Interface edits in a minibinder against a BON domain-containing protein

The target is a BON domain-containing protein from Planctomycetota.

Target sequence: MKKRAYPQRIDQKIATAASEILSRSSVSELRNLRVDESTSELTLSGSVGSFYHKQLAQESVRMIAGGLRVRNSVSVL

Starting binder sequence: SKRAKKMAKKLLKLGKKAEKINDPKARKKIAKEMIKLLAKGKFSDEELNEILEETGMEDKWEKILKEILEVEEEQ

Predicted starting complex, target first:
Amino acid sequence: MKKRAYPQRIDQKIATAASEILSRSSVSELRNLRVDESTSELTLSGSVGSFYHKQLAQESVRMIAGGLRVRNSVSVL
Amino acid sequence: SKRAKKMAKKLLKLGKKAEKINDPKARKKIAKEMIKLLAKGKFSDEELNEILEETGMEDKWEKILKEILEVEEEQ
Repeated sequence: MKKRAYPQRIDQKIATAASEILSRSSVSELRNLRVDESTSELTLSGSVGSFYHKQLAQESVRMIAGGLRVRNSVSVL
Repeated sequence: SKRAKKMAKKLLKLGKKAEKINDPKARKKIAKEMIKLLAKGKFSDEELNEILEETGMEDKWEKILKEILEVEEEQ
């Protein structure tokens, strides 16, 4: 199944893992948040009802972010 | 729950430490430690509500976390 001479980037592999962590969280406010990955950072987006939920989301994904920065764009409603 | 009560005790201890600190960076470091502990514990919605009620910190948590987020945004 080798088809490309050009090396394939890891497209959103860390973001997919982070999204799974959030979607399976026992904290319901985290389950609908979106994670996107760039070459240098993970970006969290969506909305929650409090700042502590916003920060919990960030810390939950930080555990698997590796060397990527975590950018928290989650809105507090 | 027994987990929630143990965590509430830890957070009250950190909160008392934060009350004695005037340095905004040091206070924010304590707030980040509190959130880190909560994230590692993987508490449910019910347990988180219990922890916040036991500490009496619902309003303080919002203010502390807002300060943390403002510092990160200014970077």

Each effect comes from comparing predicted interfaces, so structures and outcomes alike are computed rather than measured.

(1) The first candidate changes D to N at position 45, in binder helix 3, and is disfavored by the calculation. D45 rests against target V27 and hydrogen-bonds to the backbone and side chain of target S28, whereas the variant cannot be placed reliably. The neutral amide may be a poorer acceptor for these bonds than the carboxylate.

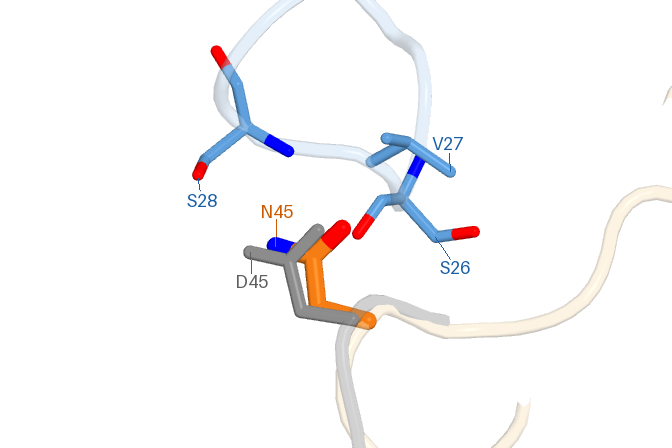
D to N at position 45, overlaid on the earlier pose, with the old side chain gray, the new one orange and target S26, V27 and S28 blue. Throughout, dashed lines are the polar contacts of just the one model drawn; the description keeps to bonds found in a majority of the models.

(2) Changing A to G at position 39, in helix 2, is predicted to be damaging. A39 touches target E59, and without its methyl group no dependable complex emerges. Glycine may both remove packing and loosen the helix.

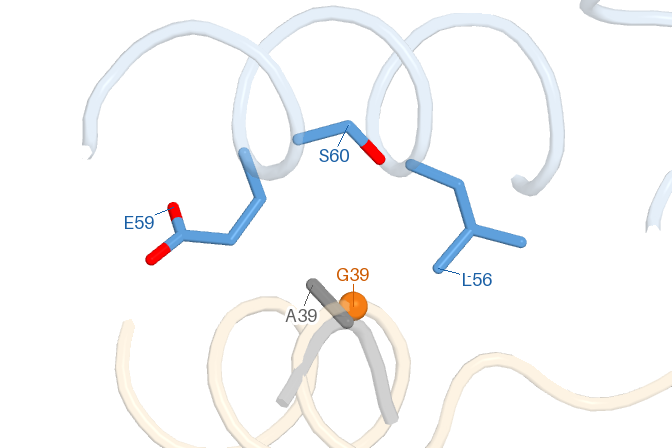
A to G at position 39, with target L56, E59 and S60.

(3) This candidate combines I to K at position 35, F to D at position 43 and E to D at position 62, and the calculation disfavors it. In the current lead, I35 lies against target Q55 and E59, the F43 backbone bonds to target S26, and E62 meets target S50 and F51. The variant's placement is uncertain, and no single edit can be blamed.

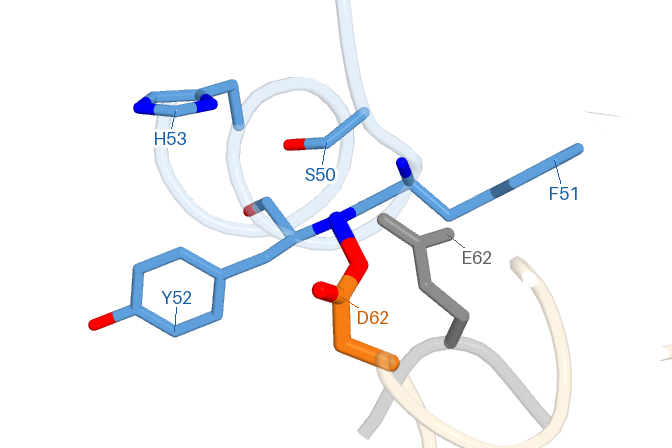
E to D at position 62, with target S50, F51, Y52 and H53.

(4) On its own, I to A at position 35, in helix 2, is disfavored. No clear binding mode is predicted, plausibly because alanine is too short to cover target Q55 and E59 as isoleucine does.

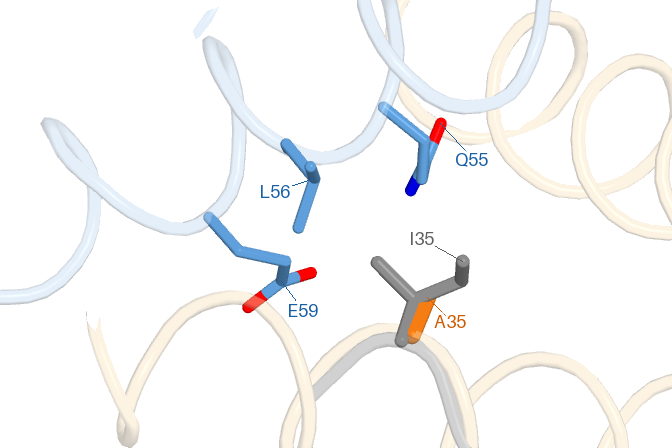
I to A at position 35, overlaid on the earlier pose near target Q55, L56 and E59.

(5) The edits S to Y at position 44, L to M at position 65, L to W at position 69 and E to T at position 72 are together predicted to be tolerated, with no net gain. Y44 settles against target S26, M65 adds target F51, and W69 extends beyond F51 to target K54, Q55 and N72. However, D45 trades its bonds to target S28 for one to H53, and L48 leaves target V27. These shifts may cancel, and the starting design remains the current lead.

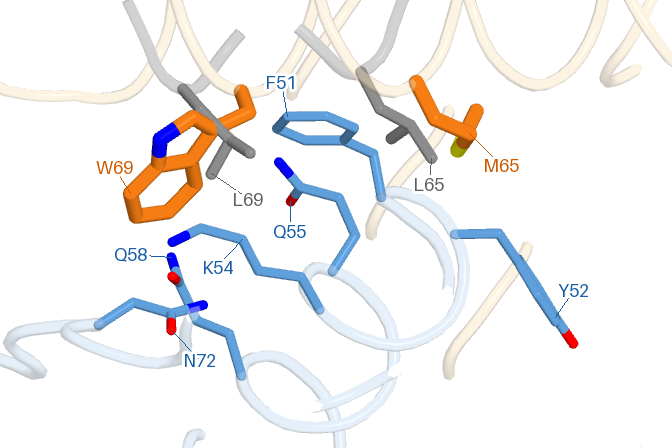
L to W at position 69 and L to M at position 65, with target F51, Y52, K54 and Q55.

(6) Changing L to D at position 69, in helix 4, is predicted to be advantageous. Aspartate keeps the contact with target F51 and adds a salt bridge to target K54, a pairing that leucine cannot offer and the likely source of the gain. This candidate becomes the current lead.

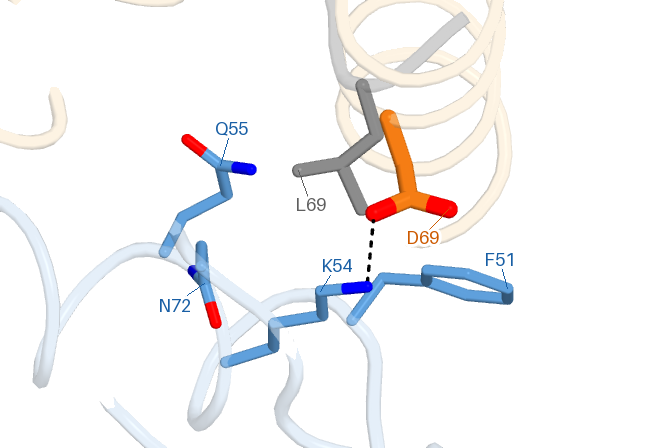
L to D at position 69, with target F51 and K54.

(7) The combination of L to E at position 38, F to Q at position 43, D to S at position 45 and E to R at position 72 is strongly disfavored. It yields no trustworthy complex. Possible causes include placing a charge where L38 meets the ring of target Y52 and disturbing the D45 contacts with target S26 to S28.

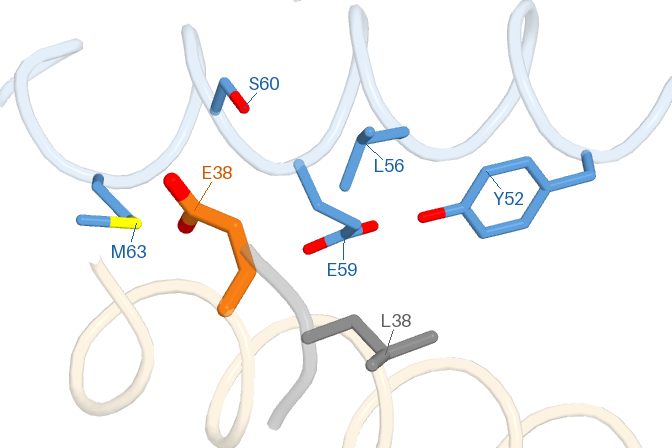
L to E at position 38, overlaid on the earlier pose near target Y52 and L56.

(8) The single edit D to E at position 45 is predicted to be severely damaging. The charge is unchanged, yet the binder no longer docks convincingly. In this background, one extra methylene may push the carboxylate out of register with target S28.

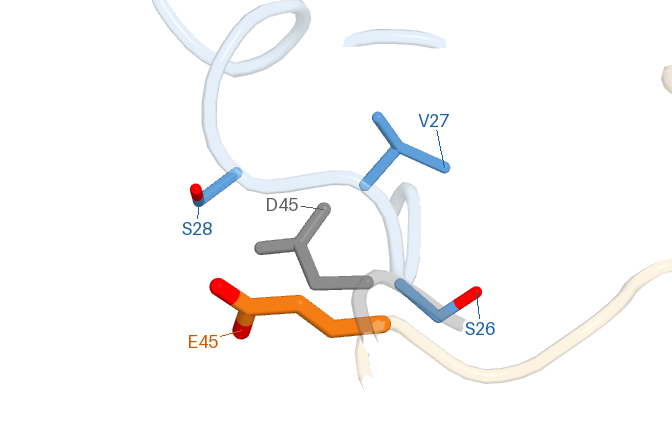
D to E at position 45, overlaid on the earlier pose near target S26, V27 and S28.

(9) This candidate carries F to Q at position 43, E to W at position 72 and E to D at position 73, and the calculation strongly disfavors it. In the current lead, E73 forms a salt bridge with target K54, while E72 only grazes the target. The variant has no reliable placement, perhaps because that bridge weakens or the loop holding F43 against target S26 shifts.

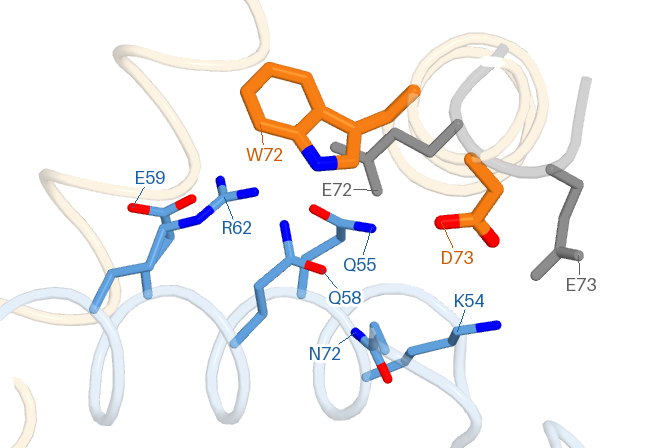
E to W at position 72 and E to D at position 73, overlaid on the earlier pose near target K54, Q55 and Q58.

(10) Together, K to R at position 32, I to F at position 35, D to E at position 45 and L to G at position 65 are favored by the calculation. The larger F35 keeps target Y52, Q55 and E59 and also reaches L56, while R32 remains near the like charge of target R62. E45 loses the bonds to target S26 and S28, and G65 gives up most packing against target F51 and Y52. Elsewhere, A39 gains target S60 and I68 gains target Q55, as binder K36, L38 and L48 lose contacts. A shift toward the target helix may explain why E45 is now accommodated, though no edit is isolated. All four carry forward.

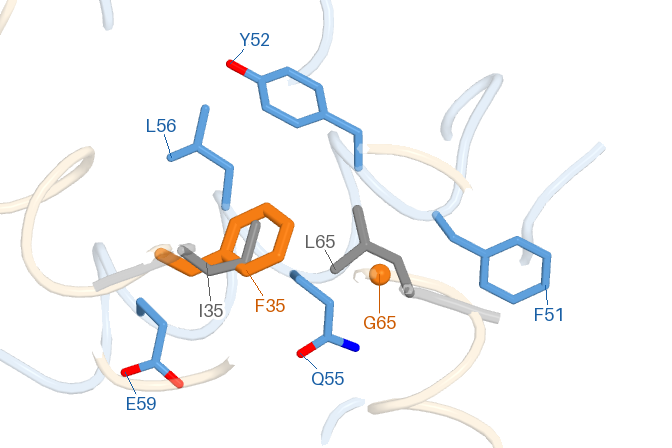
I to F at position 35 and L to G at position 65, with target F51, Y52, Q55, L56 and E59.

(11) Combining F to V at position 35, K to E at position 66 and E to L at position 72 is predicted to be highly damaging. The edits remove the F35 ring, reverse a charge lying against target F51 and eliminate the side chain that now hydrogen-bonds to target Q58. Any of these could explain why the complex becomes uncertain.

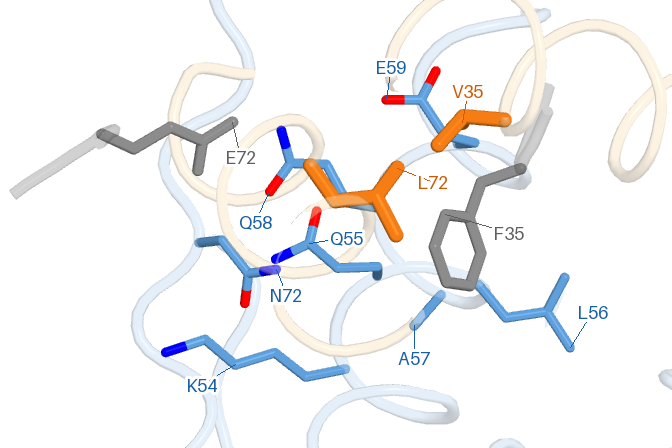
F to V at position 35 and E to L at position 72, overlaid on the earlier pose near target Q55, L56, Q58 and E59.

(12) With R to K at position 32, F to V at position 35 and K to E at position 66, the candidate is strongly disfavored. Docking is again unreliable although E72 is intact. Suspicion therefore falls on the shared V35 and E66, whose effects cannot be separated.

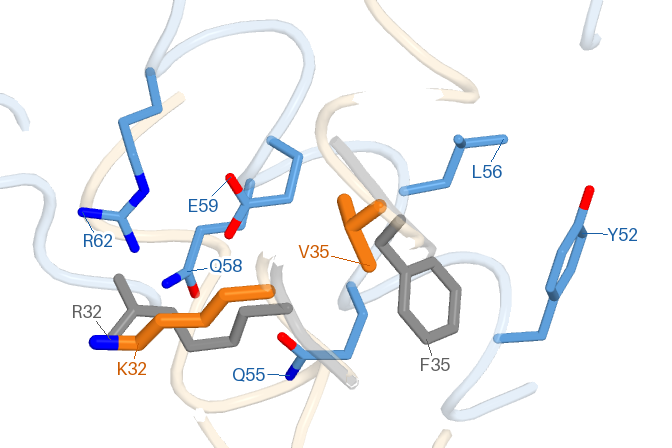
F to V at position 35 and R to K at position 32, overlaid on the earlier pose near target Y52, L56, E59 and R62.

(13) Changing K to S at position 36, in helix 2, is predicted to be neutral. Both side chains only brush target E59, which suggests that the position contributes little here. The edit is not kept.

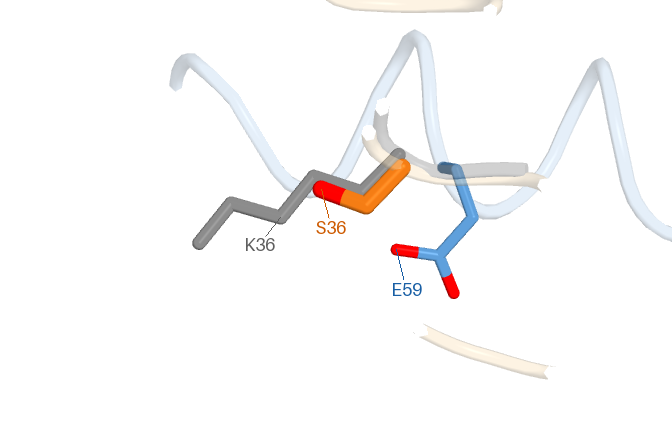
K to S at position 36, with target E59.

(14) The edit G to E at position 65, in helix 4, is strongly disfavored by the calculation. E65 presses against target F51 and Q55, L38 regains target Y52, and E45 engages target V27 and S28. In exchange, F35 loses target L56, and E62 loses target S50 and its bond to the Y52 backbone. Glutamate may shift the binder away from more valuable contacts, or pay a cost for partly burying its charge.

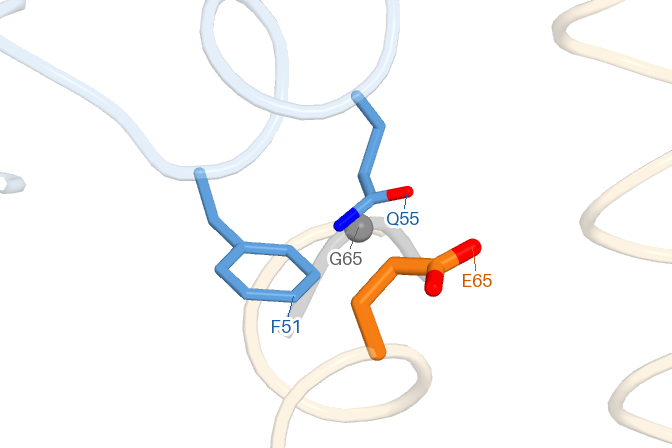
G to E at position 65, with target F51 and Q55.

(15) The set of F to Y at position 43, E to H at position 62 and E to F at position 72 is predicted to be tolerated, leaving the current lead in place. Y43 preserves the backbone bond to target S26, and H62 still touches target F51 and bonds to its backbone. The bonds to target Y52 and Q58 disappear, so they seem dispensable in this combination.

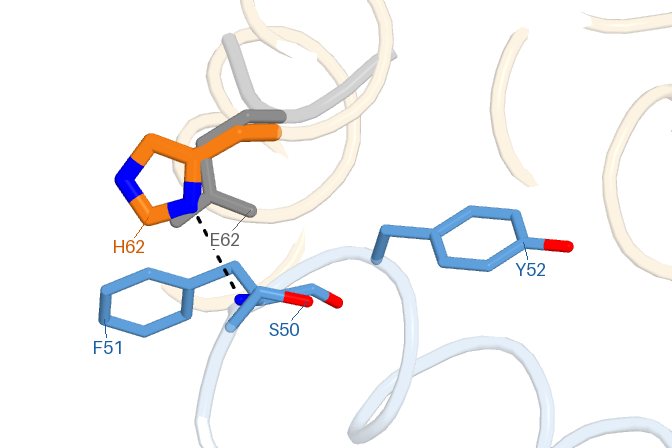
E to H at position 62, with target S50, F51 and Y52.

(16) This candidate joins F to L at position 35, A to K at position 39 and L to F at position 52, and is predicted to be severely damaging. No credible arrangement is found. Leucine may cover less of the target helix than F35, while the larger residues may crowd target E59 and S60 (from position 39) and target Y52 (from binder position 52).

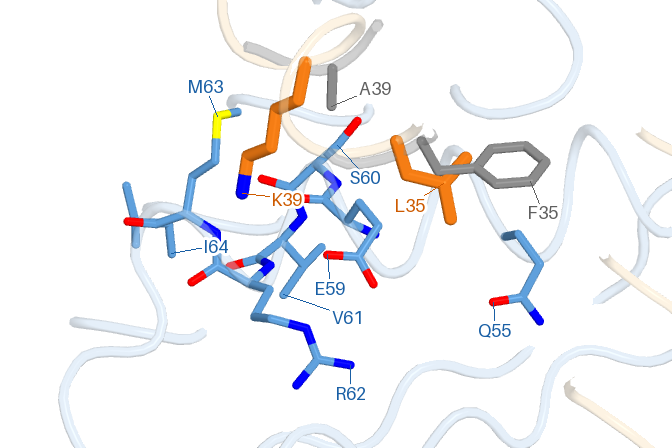
F to L at position 35 and A to K at position 39, overlaid on the earlier pose near target Q55, E59, S60 and M63.

(17) The edits K to S at position 40, E to K at position 46 and E to D at position 62 are jointly predicted to be advantageous. The shorter D62 keeps the bonds to the backbone of target F51 and Y52 but leaves S50. S40 largely withdraws from target M63, K46 has no lasting target contact, and E72 loses its bond to target Q58. The contacts do not explain the gain. All three edits enter the current lead.

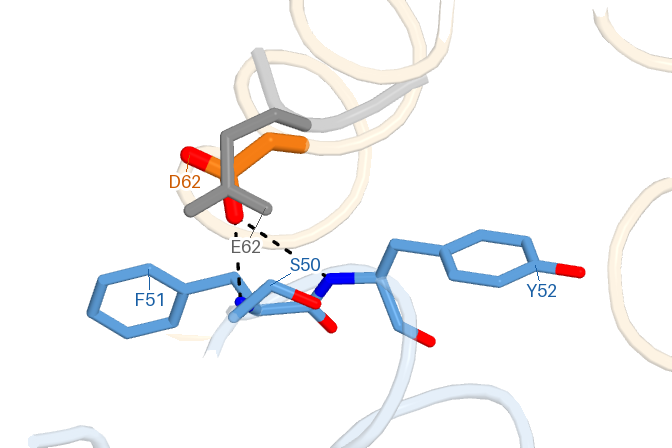
E to D at position 62, with target S50, F51 and Y52.

(18) Changing K to A at position 28, in helix 2, is favored by the calculation. Neither residue consistently touches the target, but E72 recovers its bond to target Q58, and R32 no longer sits near target R62. The benefit is probably indirect, perhaps through reduced positive charge or a steadier helix. The edit is kept.

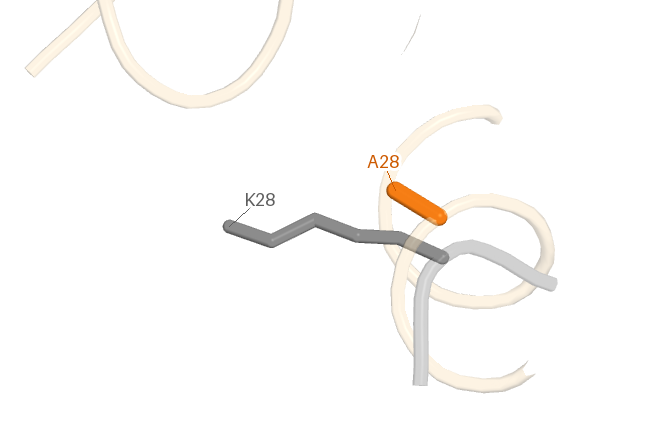
K to A at position 28, with no target residue near enough to be drawn.

Candidate 18 is the best design overall, strongly favored over the start and with a confidently predicted interface. It carries the new residues A28, R32, F35, S40, E45, K46, D62, G65 and D69.

Final binder sequence: SKRAKKMAKKLLKLGKKAEKINDPKARAKIAREMFKLLASGKFSEKELNEILEETGMEDKWDKIGKEIDEVEEEQ

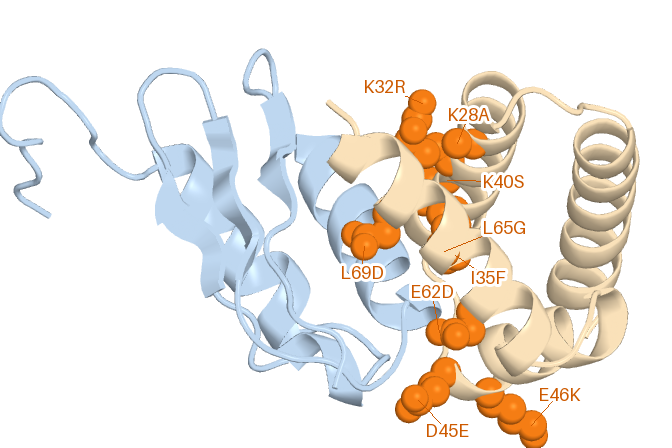
The final complex, with the target pale blue, the binder pale orange and side chains that differ from the start as orange spheres.

The predictions favor a binder that covers the target's helical face from F51 to S60. On binder helix 2, they favor a large hydrophobic residue at position 35, phenylalanine in the best design, and alanine at position 39 against target E59 and S60. Alanine is also preferred to lysine at position 28, outside the interface. On helix 4, the clearest preference is aspartate at position 69, paired with target K54. It is accompanied by a hydrogen-bonding residue at position 62 for the target F51 backbone, and by binder L52 and W61 against target Y52, K66 against target F51 and I68 against target Q55.

At the target loop, binder positions 43 and 45 make backbone hydrogen bonds to S26. Every favored or tolerated candidate keeps an aromatic residue at 43 and an acidic one at 45, where the acceptable length depends on the other edits. The predictions argue against a small side chain at 35, glycine at 39 and glutamate at 65, and they do not reward added contacts that displace those along the target helix.